Minibinder design against the host attachment protein of Parvibaculum

Target sequence: MKPPHIWIVVADGETARFFSAHGRTAKLDPGVPYELRMINPPSREQGTERPGRGHESVGQLRHSVQPRVDPHREAKRTFAEEIAELLYGKTREDAFDELIIAAPPKMLGDLRDALDEKTKERVKAELHKDLTKLTPVELHAYLTAELWR

Starting binder sequence: GPSEEDREIFFALPALLARLLEEGSGESLMIEIARALMENRERFRRFWEEDPEAARILEIAERIFEENQ

Backbone model:
């Protein structure tokens, strides 16, 4: 029986890092094609316009009071939604068998709200911790101690 | 028998706690790593007790763990 292909996502509100491993006790792949850093840019507030109906200012573009014919006025996705979209694509490609997610409680809740059901079914563990500062070896050691006894 | 990779894992947690102590931040993570060390000390005892730096870190981890019971 071959070991599962496991993806580990460690995230906070500013960054996300993706790692893979084969088997629960295997060392994290040092050449993982998807050690990917996603950087959550600071919320950009467009200059405040005097619209007839204001959008919420934070994280949204503000425009004139003209009718909504400009497709650029769509709401910006949250960081959790961007992460979830990437994971959705990888789930459809069968890029992993199991998923571990580590993030602070608010971020983890946002991720759970954004993930599709197929991806959620692959989540084997959730760690309510910001592990974005750990090296791959440190992350592997932590997961071995906490999950893979 | 343990491989070189297994030895890296054996010592990574003590080294991590040492790094967190040196940085002076991440108190919540320090407490969690200290707990993990104490919960696994018997599992890795012969490797950690034979290494002076790991042994020193385990003494600190024990204190952190006891203070946060």
């Amino acid at each position: 029986m071959k070991p599962p292909h496991i993806w580990i996502v460690v995230a906070d509100g500013e960054t996300a890092r993706f790692f893979s491993a084969h088997g629960r006790t295997a060392k994290l792949d040092p050449g993982v094609p998807y050690e990917l850093r996603m950087i959550n840019p600071p919320s950009r507030e467009q200059g405040t316009e005097r619209p007839g109906r204001g959008h919420e200012s934070v994280g949204q573009l503000r425009h004139s009071v003209q009718p909504r014919v400009d497709p650029h006025r769509e709401a910006k996705r949250t960081f959790a939604e961007e992460i979830a979209e990437l994971l959705y694509g990888k789930t459809r490609e069968d890029a992993f068998d199991e998923l571990i997610i580590a993030a602070p409680p608010k971020m983890l809740g946002d991720l759970r709200d954004a993930l599709d059901e197929k991806t959620k079914e692959r989540v084997k563990a959730e760690l309510h911790k910001d592990l974005t500062k750990l090296t791959p070896v440190e992350l592997h050691a932590y997961l071995t101690a906490e999950l893979w006894r | 028998g343990p491989s070189e990779e297994d030895r890296e894992i054996f010592f990574a947690l003590p080294a991590l706690l040492a790094r967190l102590l040196e940085e002076g931040s991440g108190e919540s993570l320090m407490i969690e790593i200290a707990r993990a060390l104490m919960e696994n000390r018997e599992r890795f005892r012969r490797f950690w007790e034979e290494d002076p730096e790991a042994a020193r870190i385990l003494e600190i981890a024990e204190r952190i763990f006891e203070e946060n019971q």

All structures and binding effects described here were predicted by computation, and none was measured in a laboratory.

Trial 1. I33Y, in the binder's second helix, sent computed binding sharply down. Ile33 had rested against the target's Tyr142, and the variant could not be placed reliably on the target. The larger aromatic side chain may have lacked room there.

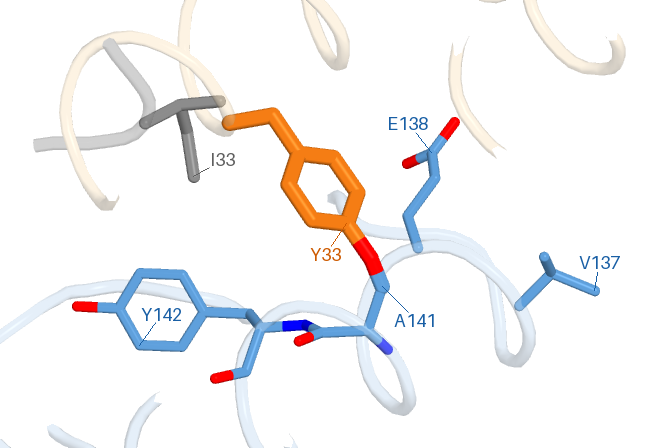
I33Y near target Val137, Glu138, Ala141 and Tyr142, with the old side chain in gray, the new one in orange and target residues in blue. These views use one predicted model apiece and draw its polar contacts as dashes; the text follows the consensus of the predictions, so the two can differ.

Trial 2. A12S in the first helix, with E32Q and R43K in the second, had a strongly negative predicted effect. Ala12 had touched target Val137, Glu32 had formed a salt bridge with target Lys129, and Arg43 had lain against target Arg149. Glutamine cannot keep that charge pair, but with no dependable model of the complex, no single mutation could be blamed.

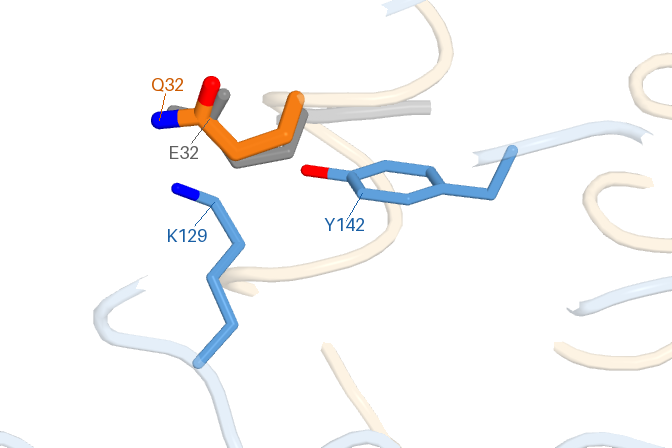
E32Q near target Lys129 and Tyr142, with the variant overlaid on the earlier design's pose.

Trial 3. With I60A, in the third helix, the modelled interface deteriorated severely. Ile60 had made no lasting contact with the target, yet the variant's binding position became uncertain. Shrinking a hydrophobic side chain may have weakened the binder's own fold.

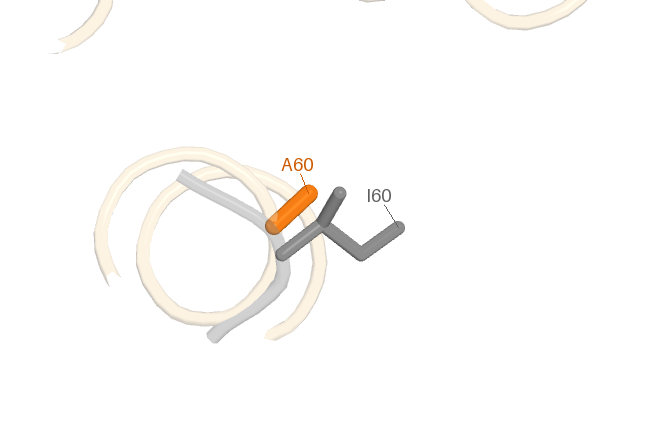
I60A overlaid on the earlier design's pose, with no target residue near enough to show.

Trial 4. Computed binding went far down with E8A in the first helix and I33S and A36Q in the second. Binder Glu8 had paired with target Lys27, Ile33 had met Tyr142, and Ala36 had grazed Ala145 and Glu146. Losing a charge pair, losing hydrophobic surface or adding bulk could each have mattered, but no reliable complex emerged to distinguish them.

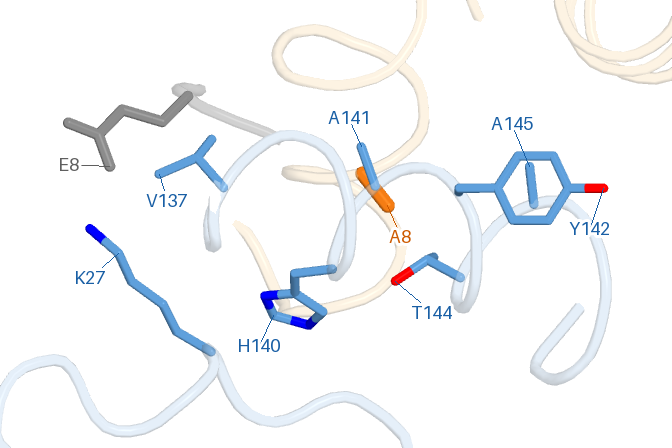
E8A with target Lys27, His140, Ala141 and nearby residues, the variant overlaid on the earlier design's pose.

Trial 5. S25A, in the loop between the first two helices, had a strongly positive predicted effect and became the current lead. Neither serine nor alanine held a contact with the target, so the contacts did not explain the gain. An influence on the loop's shape was one possibility.

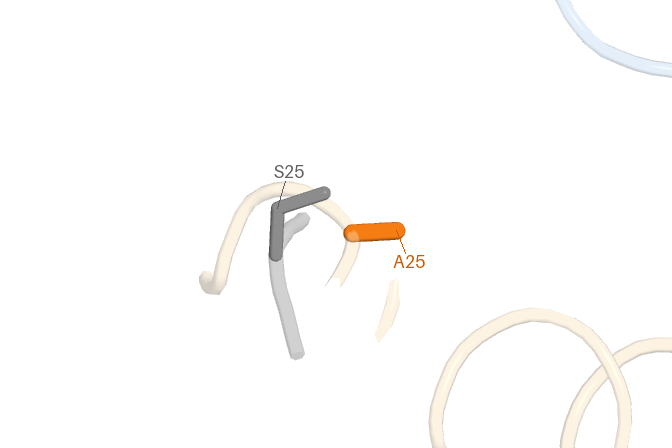
S25A, with no target residue within drawing range.

Trial 6. P14V, in the first helix, made the modelled interface deteriorate, and was set aside. Neither residue engaged the target directly. Elsewhere, binder Ala36 gained contact with target Tyr142 and Glu146, while Arg19 lost its hydrogen bond to the backbone of target Lys133, and Glu32 drew away from Tyr142 and Glu146. Replacing proline, which disrupts a helix's hydrogen bonding, may have shifted how the helices sat.

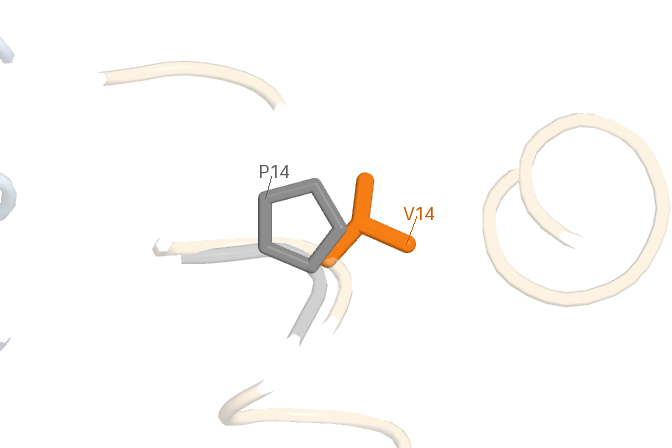
P14V, with no target residue close enough to appear.

Trial 7. P14V, combined with L29I and E32D in the second helix, moved computed binding up, and all three mutations entered the current lead. Binder residue 29 exchanged contact with target Leu134 for Leu131 and Tyr142. Asp32 kept the glutamate's hydrogen bond to Tyr142 and added a salt bridge to Lys129, though it remained near the negatively charged Glu146. Binder Glu8 regained its bridge to Lys27, Ser28 met Lys129, and Leu13 moved from Tyr142 to Ala145, while Ile33 and Arg43 lost their hold on Tyr142 and Arg149, respectively. P14V alone had been unfavorable, which pointed toward the other mutations or the combination.

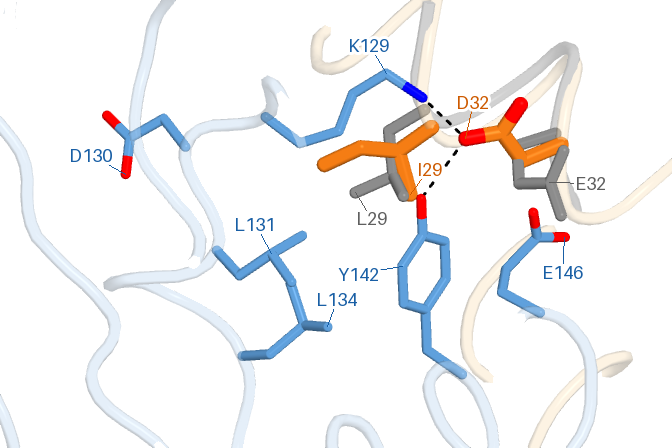
E32D and L29I near target Lys129, Leu131, Leu134, Tyr142 and Glu146, with the old binder overlaid on the new pose.

Trial 8. The predicted effect of L13P and R19I in the first helix, together with S28A in the second, was strongly negative. Leu13 had covered target Ala141 and Ala145, Arg19 had bonded to Glu138 and the Lys133 backbone, and Ser28 had touched Lys129. The variant found no trustworthy placement. A proline within the helix and the loss of arginine's polar bonds were both plausible causes.

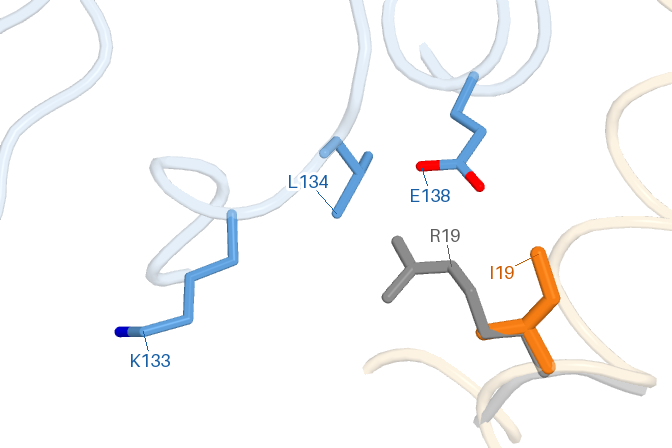
R19I near target Lys133, Leu134 and Glu138, with the variant superimposed on the earlier design's pose.

Trial 9. E8P and L13F in the first helix, plus D32Y in the second, drove computed binding steeply down. The mutations removed the acids that had paired with target Lys27 and Lys129, and enlarged the side chain facing Ala141 and Ala145. The complex could not be modelled with confidence, and their separate effects remained unknown.

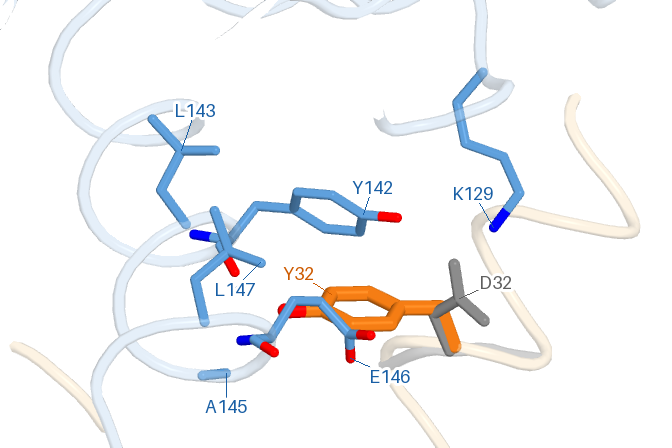
D32Y near target Lys129, Tyr142, Ala145 and Glu146, with the variant superimposed on the earlier design's pose.

Trial 10. Under D32W alone, the modelled interface deteriorated greatly. Tryptophan still lay against target Lys129, Tyr142 and Glu146, but aspartate's salt bridge and hydrogen bond were gone. Binder Glu8 also lost Lys27, and Ser28 lost Lys129. Bulk apparently could not replace the polar bonds at this site, even though it removed the negative charge beside Glu146.

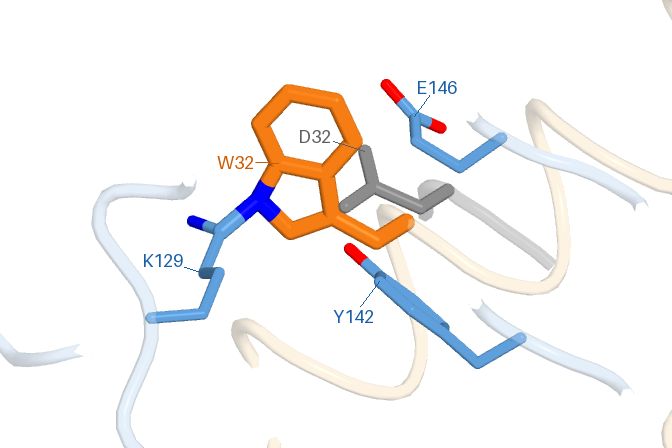
D32W among target Lys129, Tyr142 and Glu146.

Trial 11. Computed binding went up with R46E, in the second helix, and the mutation was carried into the current lead. Neither side chain had a persistent target contact. Binder Leu13 lost Ala145 and Arg35 came near the similarly charged target Arg149, neither of which accounted for a gain. The charge reversal may have acted through longer-range electrostatics or the helix's own stability.

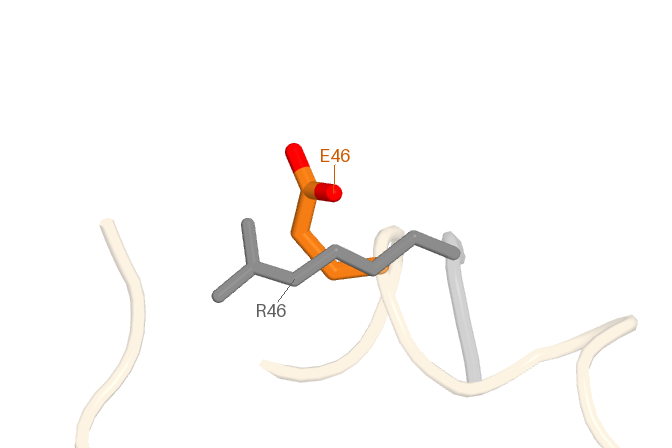
R46E, with no target residue near enough to be included.

Trial 12. I9R, in the first helix, had a large negative predicted effect. Isoleucine had nestled against target Ala141, Thr144 and Trp148, whereas arginine retained only Thr144. This largely nonpolar patch seemed to suit a branched hydrophobic side chain better than a long, charged one.

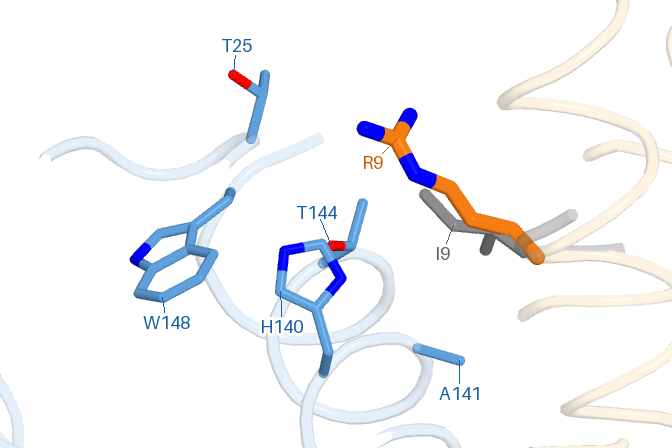
I9R with target Thr25, His140, Ala141, Thr144 and Trp148.

Trial 13. I29L, restoring the original residue in the second helix, left computed binding essentially unchanged, and the current lead kept Ile29. Leucine touched target Leu131 and Tyr142 just as isoleucine had. Either isomer appeared to fit, which suggested that L29I had not been the main source of the gain in trial 7.

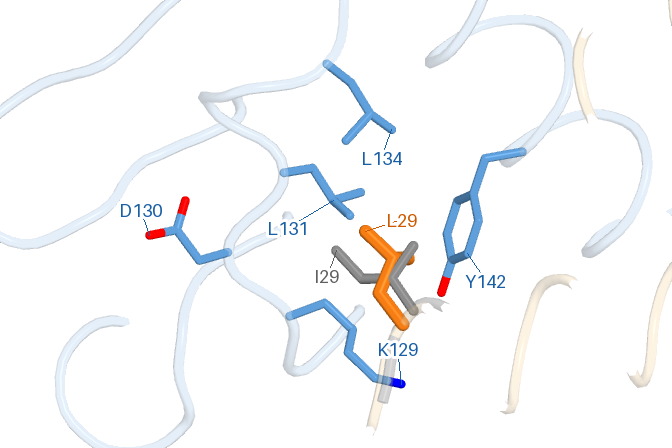
I29L near target Leu131, Leu134 and Tyr142.

Trial 14. The modelled interface deteriorated sharply with E5R and R19K in the first helix and A36V in the second. Arg5 reached target Thr25, Val36 pressed more fully against Ala145, and Leu13 regained Ala145. Lys19 preserved the salt bridge to Glu138 but not arginine's hydrogen bond to the Lys133 backbone, and binder Ile9 lost Ala141. Those losses may have outweighed the additions, though no mutation was tested separately.

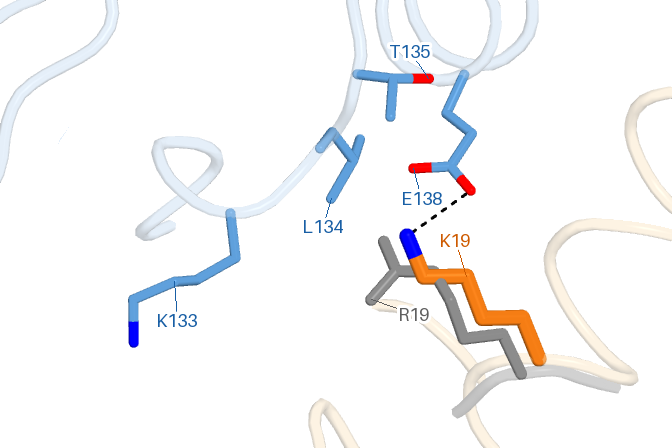
R19K near target Lys133, Leu134, Thr135 and Glu138.

Trial 15. D32E, another return to a starting residue, brought computed binding down by a wide margin. Glutamate kept both the salt bridge to target Lys129 and the hydrogen bond to Tyr142, but no longer lay snugly against that tyrosine. Binder Ile29 lost Leu131 and Tyr142, Ile33 and Ala36 met Tyr142 instead, and Glu39 approached the negative Glu146. The extra methylene seemed to shift the second helix, supporting a role for the shorter aspartate in the gain of trial 7.

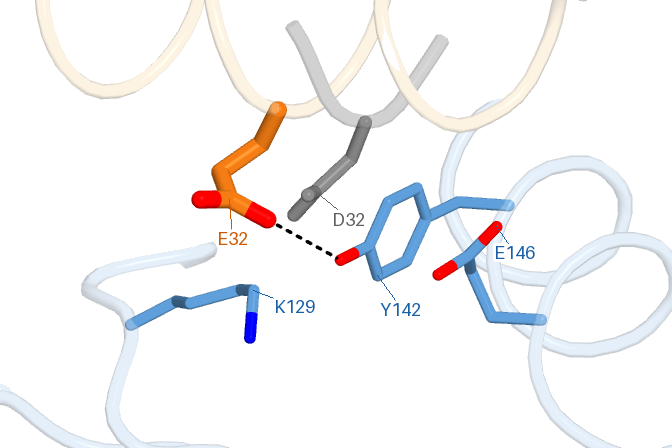
D32E beside target Lys129, Tyr142 and Glu146.

Trial 16. For R19Y in the first helix, with D32N and F44L in the second, the predicted effect was heavily negative. The mutations removed the charges that had paired with target Glu138 and Lys129, along with the aromatic ring that had met Trp148. The binder's placement became unreliable, and the result could not be assigned to any one of them.

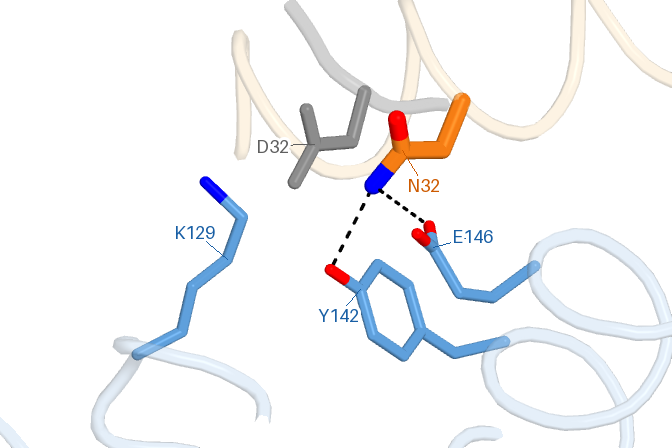
D32N with target Lys129, Tyr142 and Glu146.

Trial 17. R35M, in the second helix, had a roughly neutral predicted effect and was not adopted. Arg35 had sat near target Arg149, while methionine made no stable contact. Removing this pairing of positive charges brought no clear benefit, so any repulsion was probably weak.

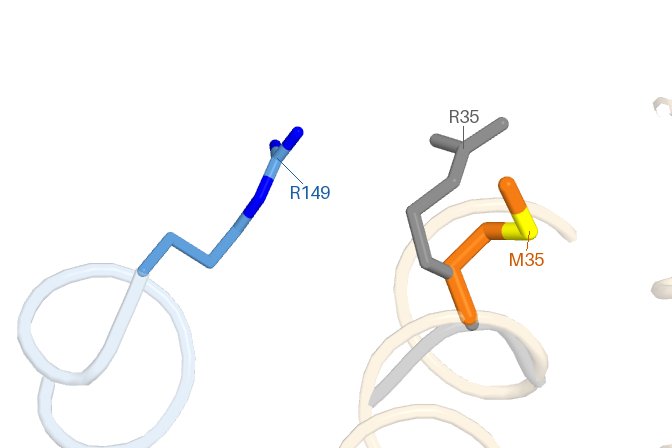
R35M and target Arg149.

Trial 18. With I33S, the modelled interface held about steady, and the current lead retained isoleucine. By now Ile33 only brushed target Tyr142, and serine made no regular contact. Taken with trial 1, this suggested that the position tolerated shrinking better than enlargement, although the two tests used different backgrounds.

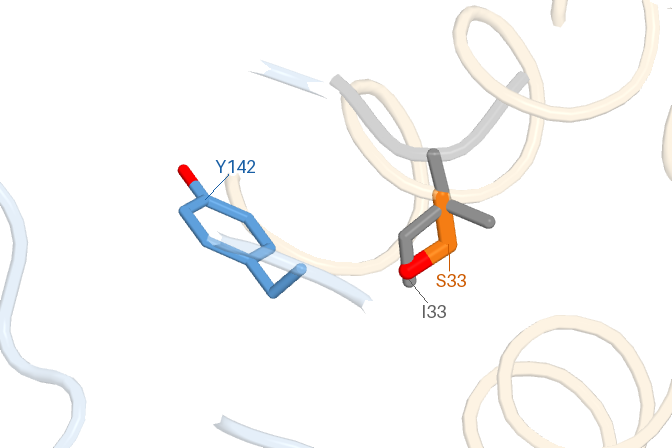
I33S and target Tyr142.

Trial 19. E5Y and L16V in the first helix, with R35W in the second, took computed binding far down. Tyr5 gained contact with target Thr25, His140 and Thr144, including a hydrogen bond to Thr144, and Leu13 regained Ala145. Trp35 did not engage the target, and Val16 kept Glu138 but lost leucine's contact with Leu134. The shortened side chain at 16 was a plausible cause, but it was not isolated.

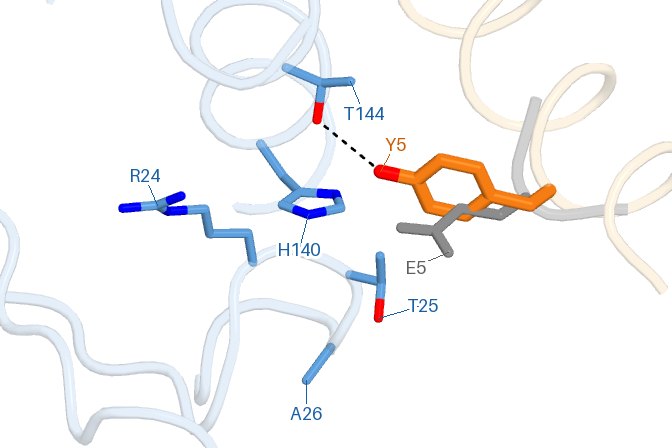
E5Y near target Arg24, Thr25, His140 and Thr144.

The best design overall came from trial 11 and carried P14V, S25A, L29I, E32D and R46E. Its computed binding was far above that of the starting binder, and its interface was predicted with confidence.

Final binder sequence: GPSEEDREIFFALVALLARLLEEGAGESIMIDIARALMENRERFREFWEEDPEAARILEIAERIFEENQ

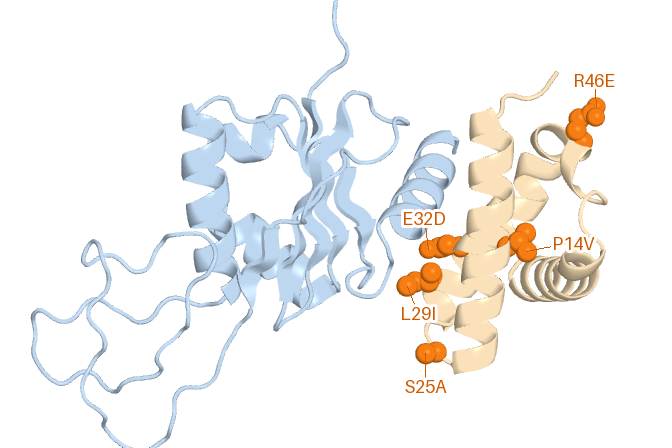
The whole final complex, with the target in pale blue, the binder in pale orange and side chains that differ from the start as orange spheres.

The predictions favored a binder that laid two helices on this target, with hydrophobic contacts flanked by charge pairs. The clearest preferences were a short acid at binder position 32, where aspartate bonded to target Lys129 and Tyr142, and a hydrophobic side chain at position 9, where isoleucine met Ala141, Thr144 and Trp148. Position 29 accepted either isoleucine or leucine against Leu131 and Tyr142.

The favored design also placed Glu8 against target Lys27, Arg19 against Glu138 and the Lys133 backbone, Leu13 on Ala141, Leu16 on Leu134 and Glu138, Ser28 on Lys129, and Asn40, Arg43 and Phe44 around Trp148. These were changed only in combinations, or not at all, so their individual importance remained uncertain. Away from the interface, the predictions favored Ala25, Glu46 and keeping Ile60. They argued against arginine at 9, glutamate or tryptophan at 32 and tyrosine at 33, and against trading established contacts for new ones at the edge of the site.